The target was a YbjN domain-containing protein from Neisseria.

Target sequence: MKDVNSVNKIIKTFFEKKEWRFQEVKLKERNFYAFFIYFHKVESDDDNSWSIMLHIDEEGRFIQLLSILNTRELKFMEEKIKLFEFLFEINQKHKLIKCGYSNNKITYFVDVLVGDSLLTDEQLDRAFSAMLYNLNYSHENIKDYLE

Starting nanobody, numbered sequentially along its chain: EVQLVESGGGLVQPGGSLRLSCAASGRTSNIIVMAWFRQAPGQEREFVAGIVLFIGKTLYADSVRGRFTNSRDNSKNTLYLQMNSLRAEDTAVYYCAAMLLDLKTTTTLTEDNYYWGQGTLVTVSS

The two are predicted to dock like this:
């Protein structure tokens, strides 16, 4: 009964109800199914947006949200240490979110285990809320490190 | 738009190695997939190797798995294909391809929506 197409439809319907802008990617021959979702900042003077990729894996039994913030080149060790302490705090204290740093990029992950159950709007709401909260939290607290 | 320029093709003996490069320029920040395809004379263009950039996942056609390695530099503007243990059947024009998000449309992107380079010829012959 459950397959990637049914999960894909649930997710697409969720985005349409939210009126979120998205781009669907279906590479059937490569078994890759994803959505890219864009969120514009409400600030009047900025065309910046955040992108979240949602990847459907394990034939719909697993979903991963992923987002990236680019940093400027951090020339001094004390800057790197402050950034790492900030990210460790997120990993230690914030629910549902993981982050890491490599190659001047902060990568954020939220994993959703669906298993054989029906994927729900609440699962999607919680996953996106965790991602968006932490993107905004990072922007507000470490914007001087961000490009 | 994006421009893709392949290089590194040439003549090589069976069992040899060759490294292809693809330099991307233009709107490279919107690239979500980069891939290599090839086309032998009289054949349809076929997928060889690809990278899904957000997750770093590499994908390979079965015919090249274990012999070819796809990779990128830190800037994500250059895609490489390391080809080892080359065989005569690897002779083809190799094309770099990129898939870009289009912020002005909601069209589903599929294998039909790649941007293509001009290609580089690889000949494997004794």
């Amino acid at each position: 009964m459950k397959d990637v197409n049914s999960v894909n439809k649930i997710i697409k319907t969720f985005f349409e109800k939210k009126e979120w802008r998205f781009q669907e990617v279906k590479l059937k021959e490569r078994n890759f199914y994803a959505f890219f979702i864009y969120f514009h900042k409400v600030e009047s003077d900025d065309d910046n947006s955040w992108s979240i990729m949602l990847h459907i894996d394990e034939e719909g039994r697993f979903i991963q949200l992923l987002s990236i913030l680019n940093t400027r080149e951090l020339k001094f060790m004390e800057e790197k240490i402050k950034l790492f302490e900030f990210l460790f705090e997120i990993n230690q204290k914030h629910k549902l979110i993981k982050c890491g740093y490599s190659n001047n990029k902060i990568t954020y992950f939220v994993d959703v285990l669906v298993g054989d159950s029906l994927l729900t709007d609440e699962q999607l709401d919680r996953a996106f809320s965790a991602m968006l909260y932490n993107l905004n939290y990072s922007h507000e607290n470490i914007k001087d490190y961000l490009e | 738009e994006v421009q893709l320029v392949e290089s590194g093709g040439g003549l090589v003996q069976p069992g040899g190695s060759l490294r292809l490069s693809c330099a991307a320029s233009g709107r490279t920040s919107n690239i979500i997939v980069m891939a290599w395809f090839r086309q032998a004379p009289g054949q349809e263009r076929e997928f060889v190797a690809g990278i899904v950039l957000f997750i770093g996942k590499t994908l390979y056609a079965d015919s090249v798995r274990g012999r070819f390695t796809n990779s990128r530099d830190n800037s994500k503007n250059t895609l490489y294909l390391q080809m080892n243990s080359l065989r005569a059947e690897d002779t083809a024009v190799y094309y770099c391809a990129a898939m870009l998000l289009d912020l002005k449309t909601t069209t589903t992107l599929t294998e039909d929506n790649y941007y293509w380079g001009q290609g580089t010829l690889v000949t494997v012959s004794s």

All structures, and all judgments of whether a mutation strengthened, weakened or preserved binding, were computed rather than measured.

## Variant 1: Y114S

The predicted effect of Y114S was highly unfavorable for binding relative to the starting design, which remained the reference. In the binder's CDR3, Y114 had only grazed target L27, and serine made no lasting contact. Binder E111 also lost its hydrogen bond to the backbone of target E29, suggesting that the aromatic ring had helped to position the loop.

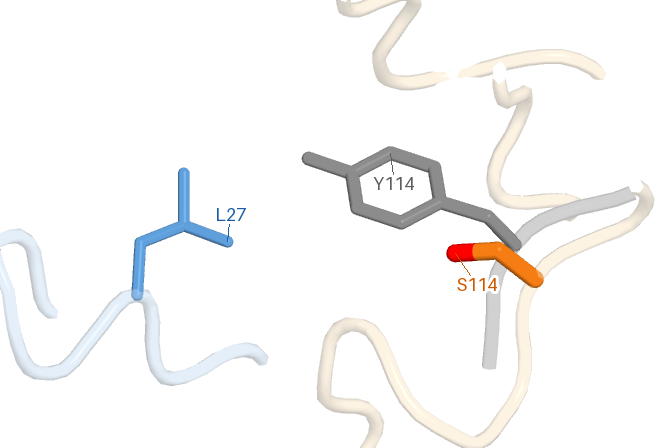
Y114S beside target L27, with the old side chain in gray, the new one in orange and the target in blue. Only one of the repeated predictions is pictured each time, with dashes for its possible hydrogen bonds; the text follows the consensus of the predictions, so the two can differ.

## Variant 2: V33I/T108G

Changing the binder by V33I/T108G had no net effect on modelled binding, and the pair was not kept. In CDR1, isoleucine extended a light contact with target L27 to V25 and F32. In CDR3, glycine gave up threonine's hydrogen bond to target E24 and its packing against E24 and K26, while binder L101 and E111 also lost contacts. Either these interactions were dispensable or the isoleucine offset their loss.

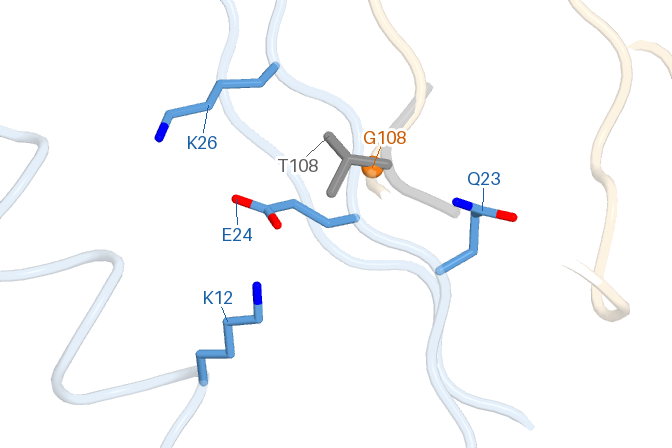
T108G with target K12, Q23, E24 and K26.

## Variant 3: V33I/K104N/T110D

With V33I/K104N/T110D in place, predicted binding was stronger than for the reference. I33, one carbon larger than valine, now rested against target F32, a plausible hydrophobic gain. In CDR3, position 104 still made no persistent contact, and D110 brushed target K26 and L27 as threonine had. No mutation could be credited individually, and all three entered the new reference.

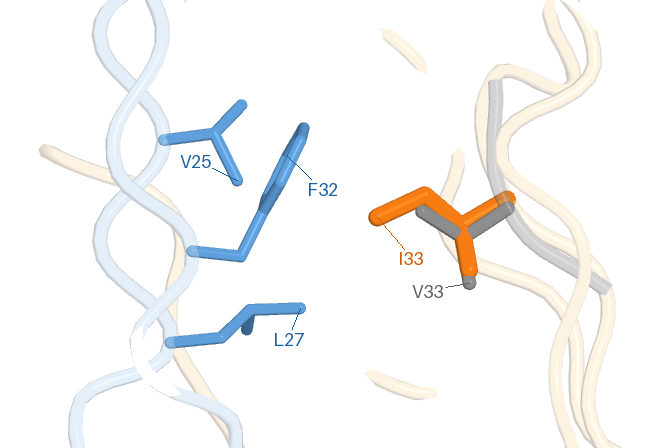
V33I with target V25, L27 and F32.

## Variant 4: F54D/K57M

Following F54D/K57M in CDR2, the binder was expected to hold the target more tightly, and it became the reference. F54 had lain across a largely hydrophobic patch including target F36, M53 and L66, whereas aspartate only skimmed S51, I68 and K105. Binder K57 had made glancing contact with target H55 and D57, but methionine settled against F32, M53 and H55.

Binder V52 also gained contact with target F36, while binder L103 left target Y38. The flexible, nonpolar methionine may have suited this surface well enough to outweigh the loss of the ring, although the mutations were not tested separately.

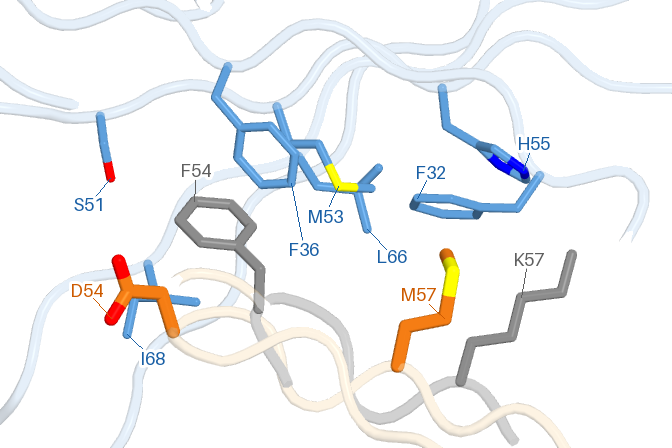
F54D/K57M among target F32, F36, S51, M53, H55, L66 and I68.

## Variant 5: L103D/T108D

Predicted affinity declined steeply with L103D/T108D, and the reference stood. In CDR3, L103 had lain against target R21, F22 and Q23, and T108 had hydrogen-bonded to target E24. The variant could not be placed reliably on the target, so its contacts were unknown. Repulsion between D108 and target E24 was one possible cause.

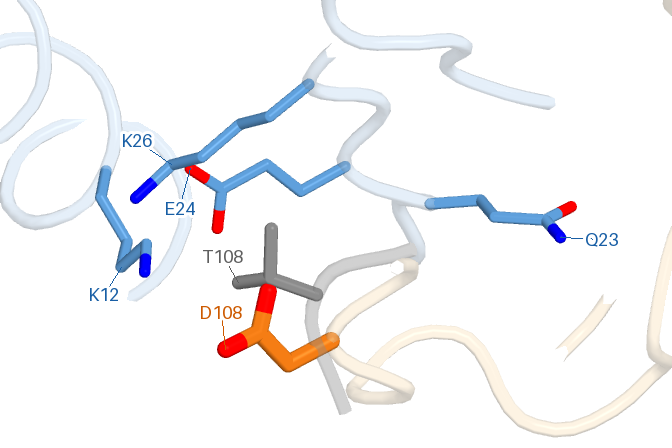
T108D with target K12, Q23, E24 and K26.

## Variant 6: L101Q/D110E

The computed effect of L101Q/D110E was strongly unfavorable, and the pair was discarded. In CDR3, L101 had packed against target Q23 and Y38, while D110 had lightly touched K26 and L27. No dependable binding geometry emerged. Polar glutamine might have been a poor partner for the tyrosine ring, but the longer side chain at 110 could equally have been responsible.

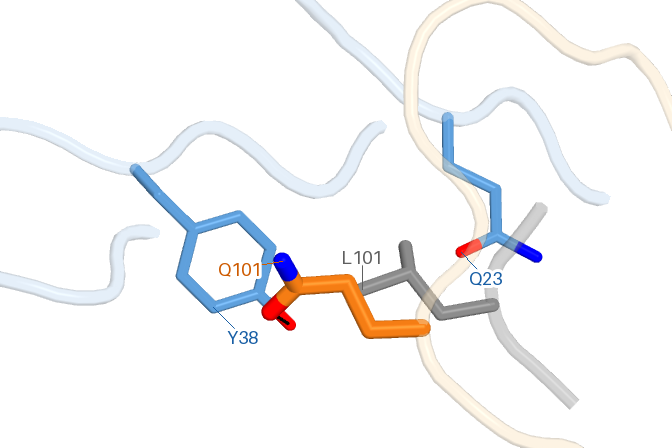
L101Q with target Q23 and Y38.

## Variant 7: L109Q

Changing the binder by L109Q impaired predicted binding, so leucine was retained. Glutamine preserved this CDR3 position's contact with target Q23 and its backbone hydrogen bonds to E24 and K26. However, binder E111 lost its hydrogen bonds to the backbone of target K28 and E29. Leucine may therefore have helped to seat the adjoining stretch of loop.

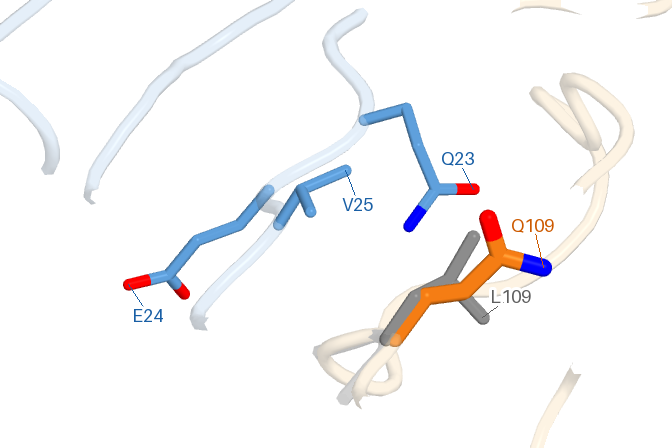
L109Q with target Q23, E24 and V25.

## Variant 8: N113D

With N113D in place, modelled binding was about the same as for the reference, which was kept. Neither asparagine nor aspartate at this CDR3 position engaged the target consistently, which probably explained why the added charge mattered little.

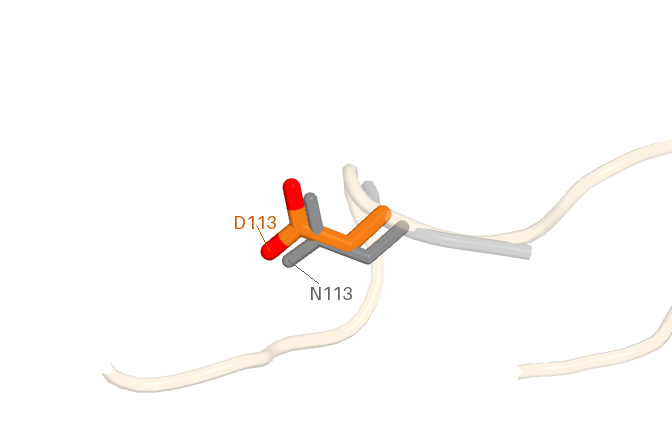
N113D, with no target residue near enough to be drawn.

## Variant 9: D54L/T108I/L109I

Following D54L/T108I/L109I, the nanobody was predicted to bind far less tightly, and the reference was unchanged. L54 gained hydrophobic packing against target M53, L66 and I68. I108 still contacted target E24 but lacked the hydroxyl to hydrogen-bond with it, while I109 kept leucine's main contacts.

Elsewhere, binder M57 lost target M53, binder D102 lost its backbone hydrogen bond to target Q23, and binder L103 exchanged target R21 for Y38. The new packing apparently came at a cost to other interactions, although no single mutation could be blamed.

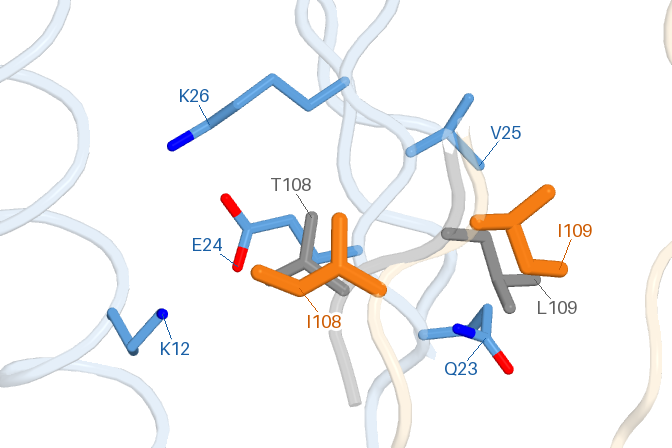
T108I/L109I with target K12, Q23, E24, V25 and K26.

## Variant 10: L103S

Computed affinity with L103S showed no real departure from the reference, and the mutation was not adopted. Serine replaced leucine's packing against target R21, F22 and Q23 with a backbone hydrogen bond to R21, and binder L109 gained contact with target V25. A large hydrophobic side chain thus seemed unnecessary at 103.

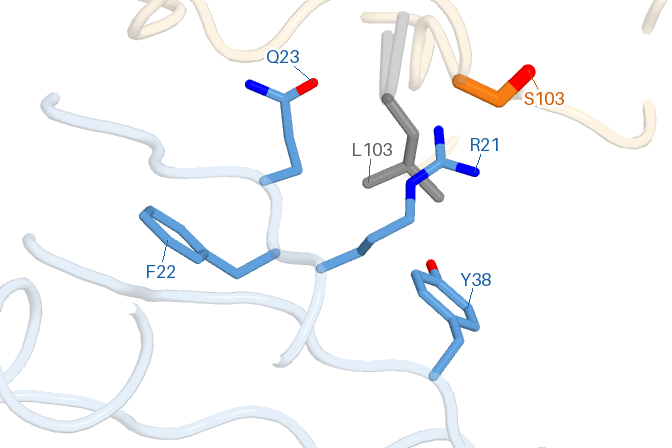
L103S with target R21, F22, Q23 and Y38.

## Variant 11: L103R/L109V/E111H

The predicted effect of L103R/L109V/E111H was very unfavorable, and none of the three was kept. R103 contacted target Y38 and Q23, and V109 retained the backbone pairing with target E24 and K26. Binder E111 had rested on target L27 and hydrogen-bonded to the backbone of K28 and E29, but histidine made only faint contact there.

Binder L101 and T107 also lost contacts, while new hydrogen bonds formed elsewhere. Glutamate's ability to accept backbone hydrogen bonds may have mattered more than its proximity to the negative charge of target E29, though this variant did not isolate it.

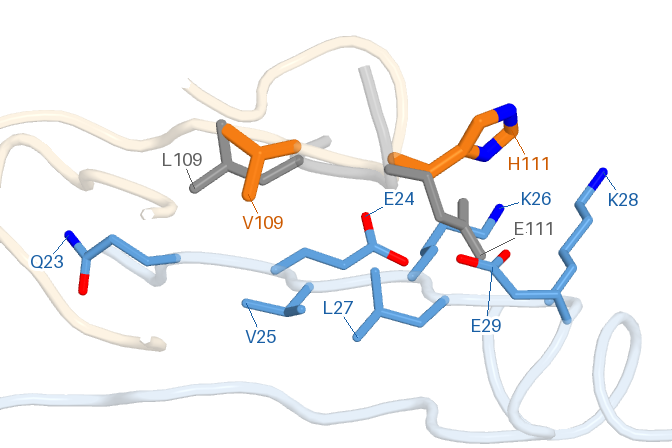
L109V/E111H along target residues Q23 to E29.

## Variant 12: D110E

Changing the binder by D110E alone severely impaired modelled binding, so aspartate stayed. Where aspartate had only brushed the target, glutamate reached L27 and K28 and hydrogen-bonded to the K28 backbone. The binder shifted, however, and despite some gains elsewhere, its framework residue F47 lost target R30, and its L101 and T107 lost their interactions with target Q23. One extra methylene apparently improved the local fit at the expense of the wider interface.

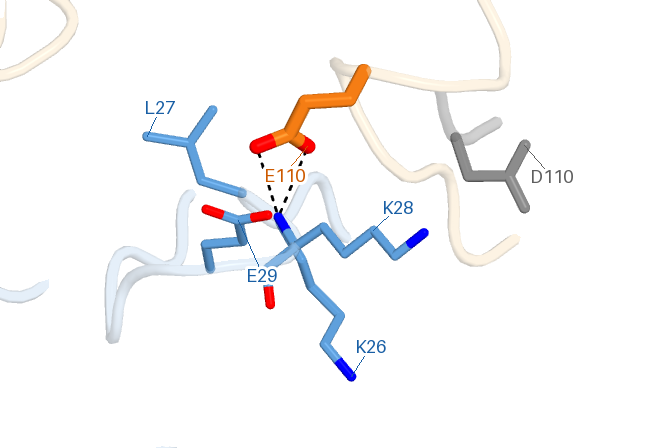
D110E with target K26, L27, K28 and E29, the old binder superimposed on the new pose.

## Variant 13: I32L

With I32L in place, predicted binding roughly matched that of the reference, which was retained. Both isomers at this CDR1 position sat against target F36, suggesting that either nonpolar shape sufficed. Binder L109 gained contact with target V25, while binder L103 lost target R21.

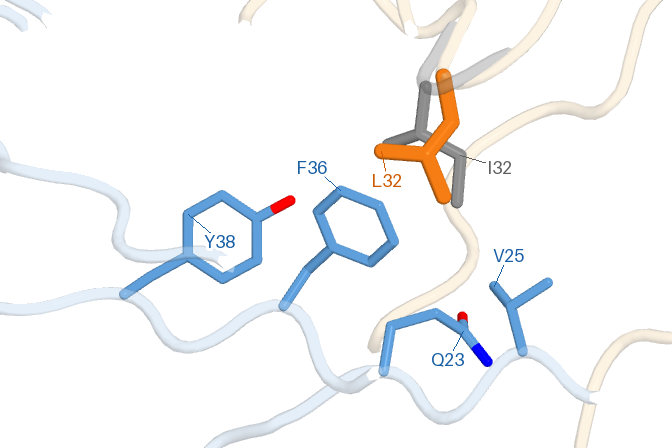
I32L with target Q23, V25, F36 and Y38.

## Variant 14: L53W

Following L53W, the nanobody was expected to bind more tightly, and it became the reference. Neither side chain at this CDR2 position made sustained contact with the target, so direct interactions did not explain the gain. However, binder V52 now reached target M53, and binder D54 formed a backbone hydrogen bond to target K105. The bulky tryptophan may have favored a loop shape that presented its neighbors better.

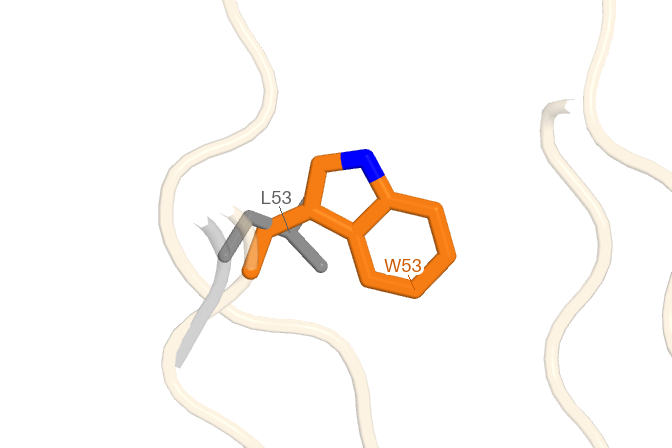
L53W, with no target residue close enough to be shown.

## Variant 15: I33V/D54I/M57K

Predicted affinity fell far below that of the reference with I33V/D54I/M57K, and the variant was set aside. V33 contacted target L27, and I54 exchanged the hydrogen bond to target K105 for packing against M53, L66 and I68. K57 surrendered methionine's close fit with target M53, H55 and L66, merely grazing H55 and D57. Binder V52 also lost target F36 and M53. As in variant 4, a hydrophobic residue at 54 with lysine at 57 appeared inferior to aspartate with methionine, although the reversion at 33 could have contributed.

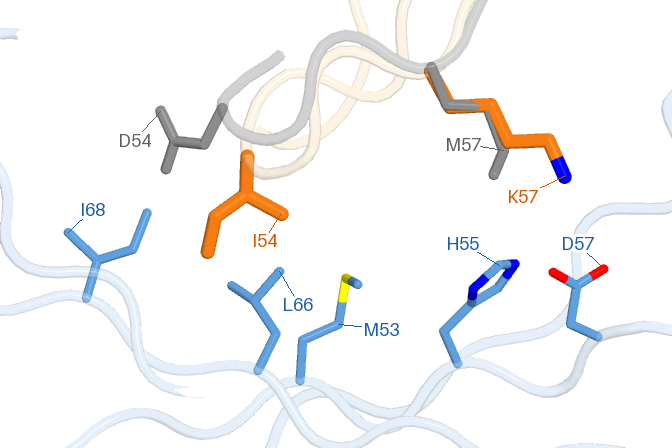
D54I/M57K with target M53, H55, D57, L66 and I68, the old binder superimposed on the new pose.

## The resulting design

The best design was variant 14, which carried V33I/L53W/F54D/K57M/K104N/T110D. It was predicted to bind far better than the starting nanobody, and its interface was modelled with confidence.

Final sequence: EVQLVESGGGLVQPGGSLRLSCAASGRTSNIIIMAWFRQAPGQEREFVAGIVWDIGMTLYADSVRGRFTNSRDNSKNTLYLQMNSLRAEDTAVYYCAAMLLDLNTTTTLDEDNYYWGQGTLVTVSS

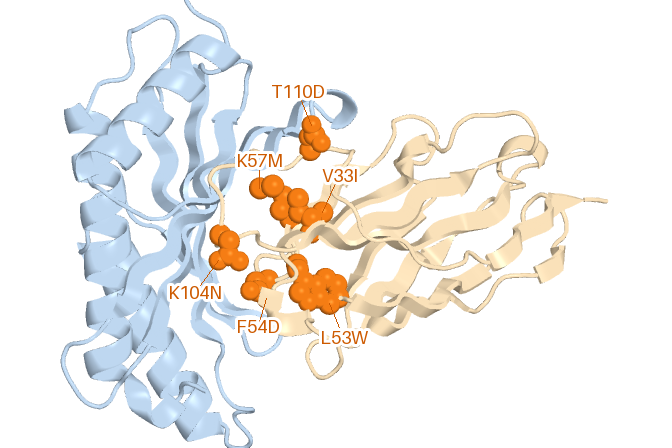
The final complex, with the target in pale blue, the binder in pale orange and side chains that differ from the start as orange spheres.

The predictions favored nonpolar side chains at binder positions 32, 52, 55, 57 and 59, covering the target surface formed by F32, F36, M53 and L66. Methionine at 57 did best alongside aspartate at 54, with tryptophan at 53 apparently helping indirectly. Variants that restored a hydrophobic residue at 54 fared badly, though each carried other mutations.

They also favored a CDR3 aligned along target Q23 to E29, with backbone hydrogen bonds from binder positions 102, 107 and 109, leucine at 109 and tyrosine at 114. Leucine at 101 and glutamate at 111 appeared worth keeping, on the weaker evidence of combined mutations, whereas I32L, L103S and N113D were tolerated. The clearest changes to avoid were Y114S, L109Q and D110E, each of which disturbed contacts beyond its own position, and the acidic pair L103D/T108D.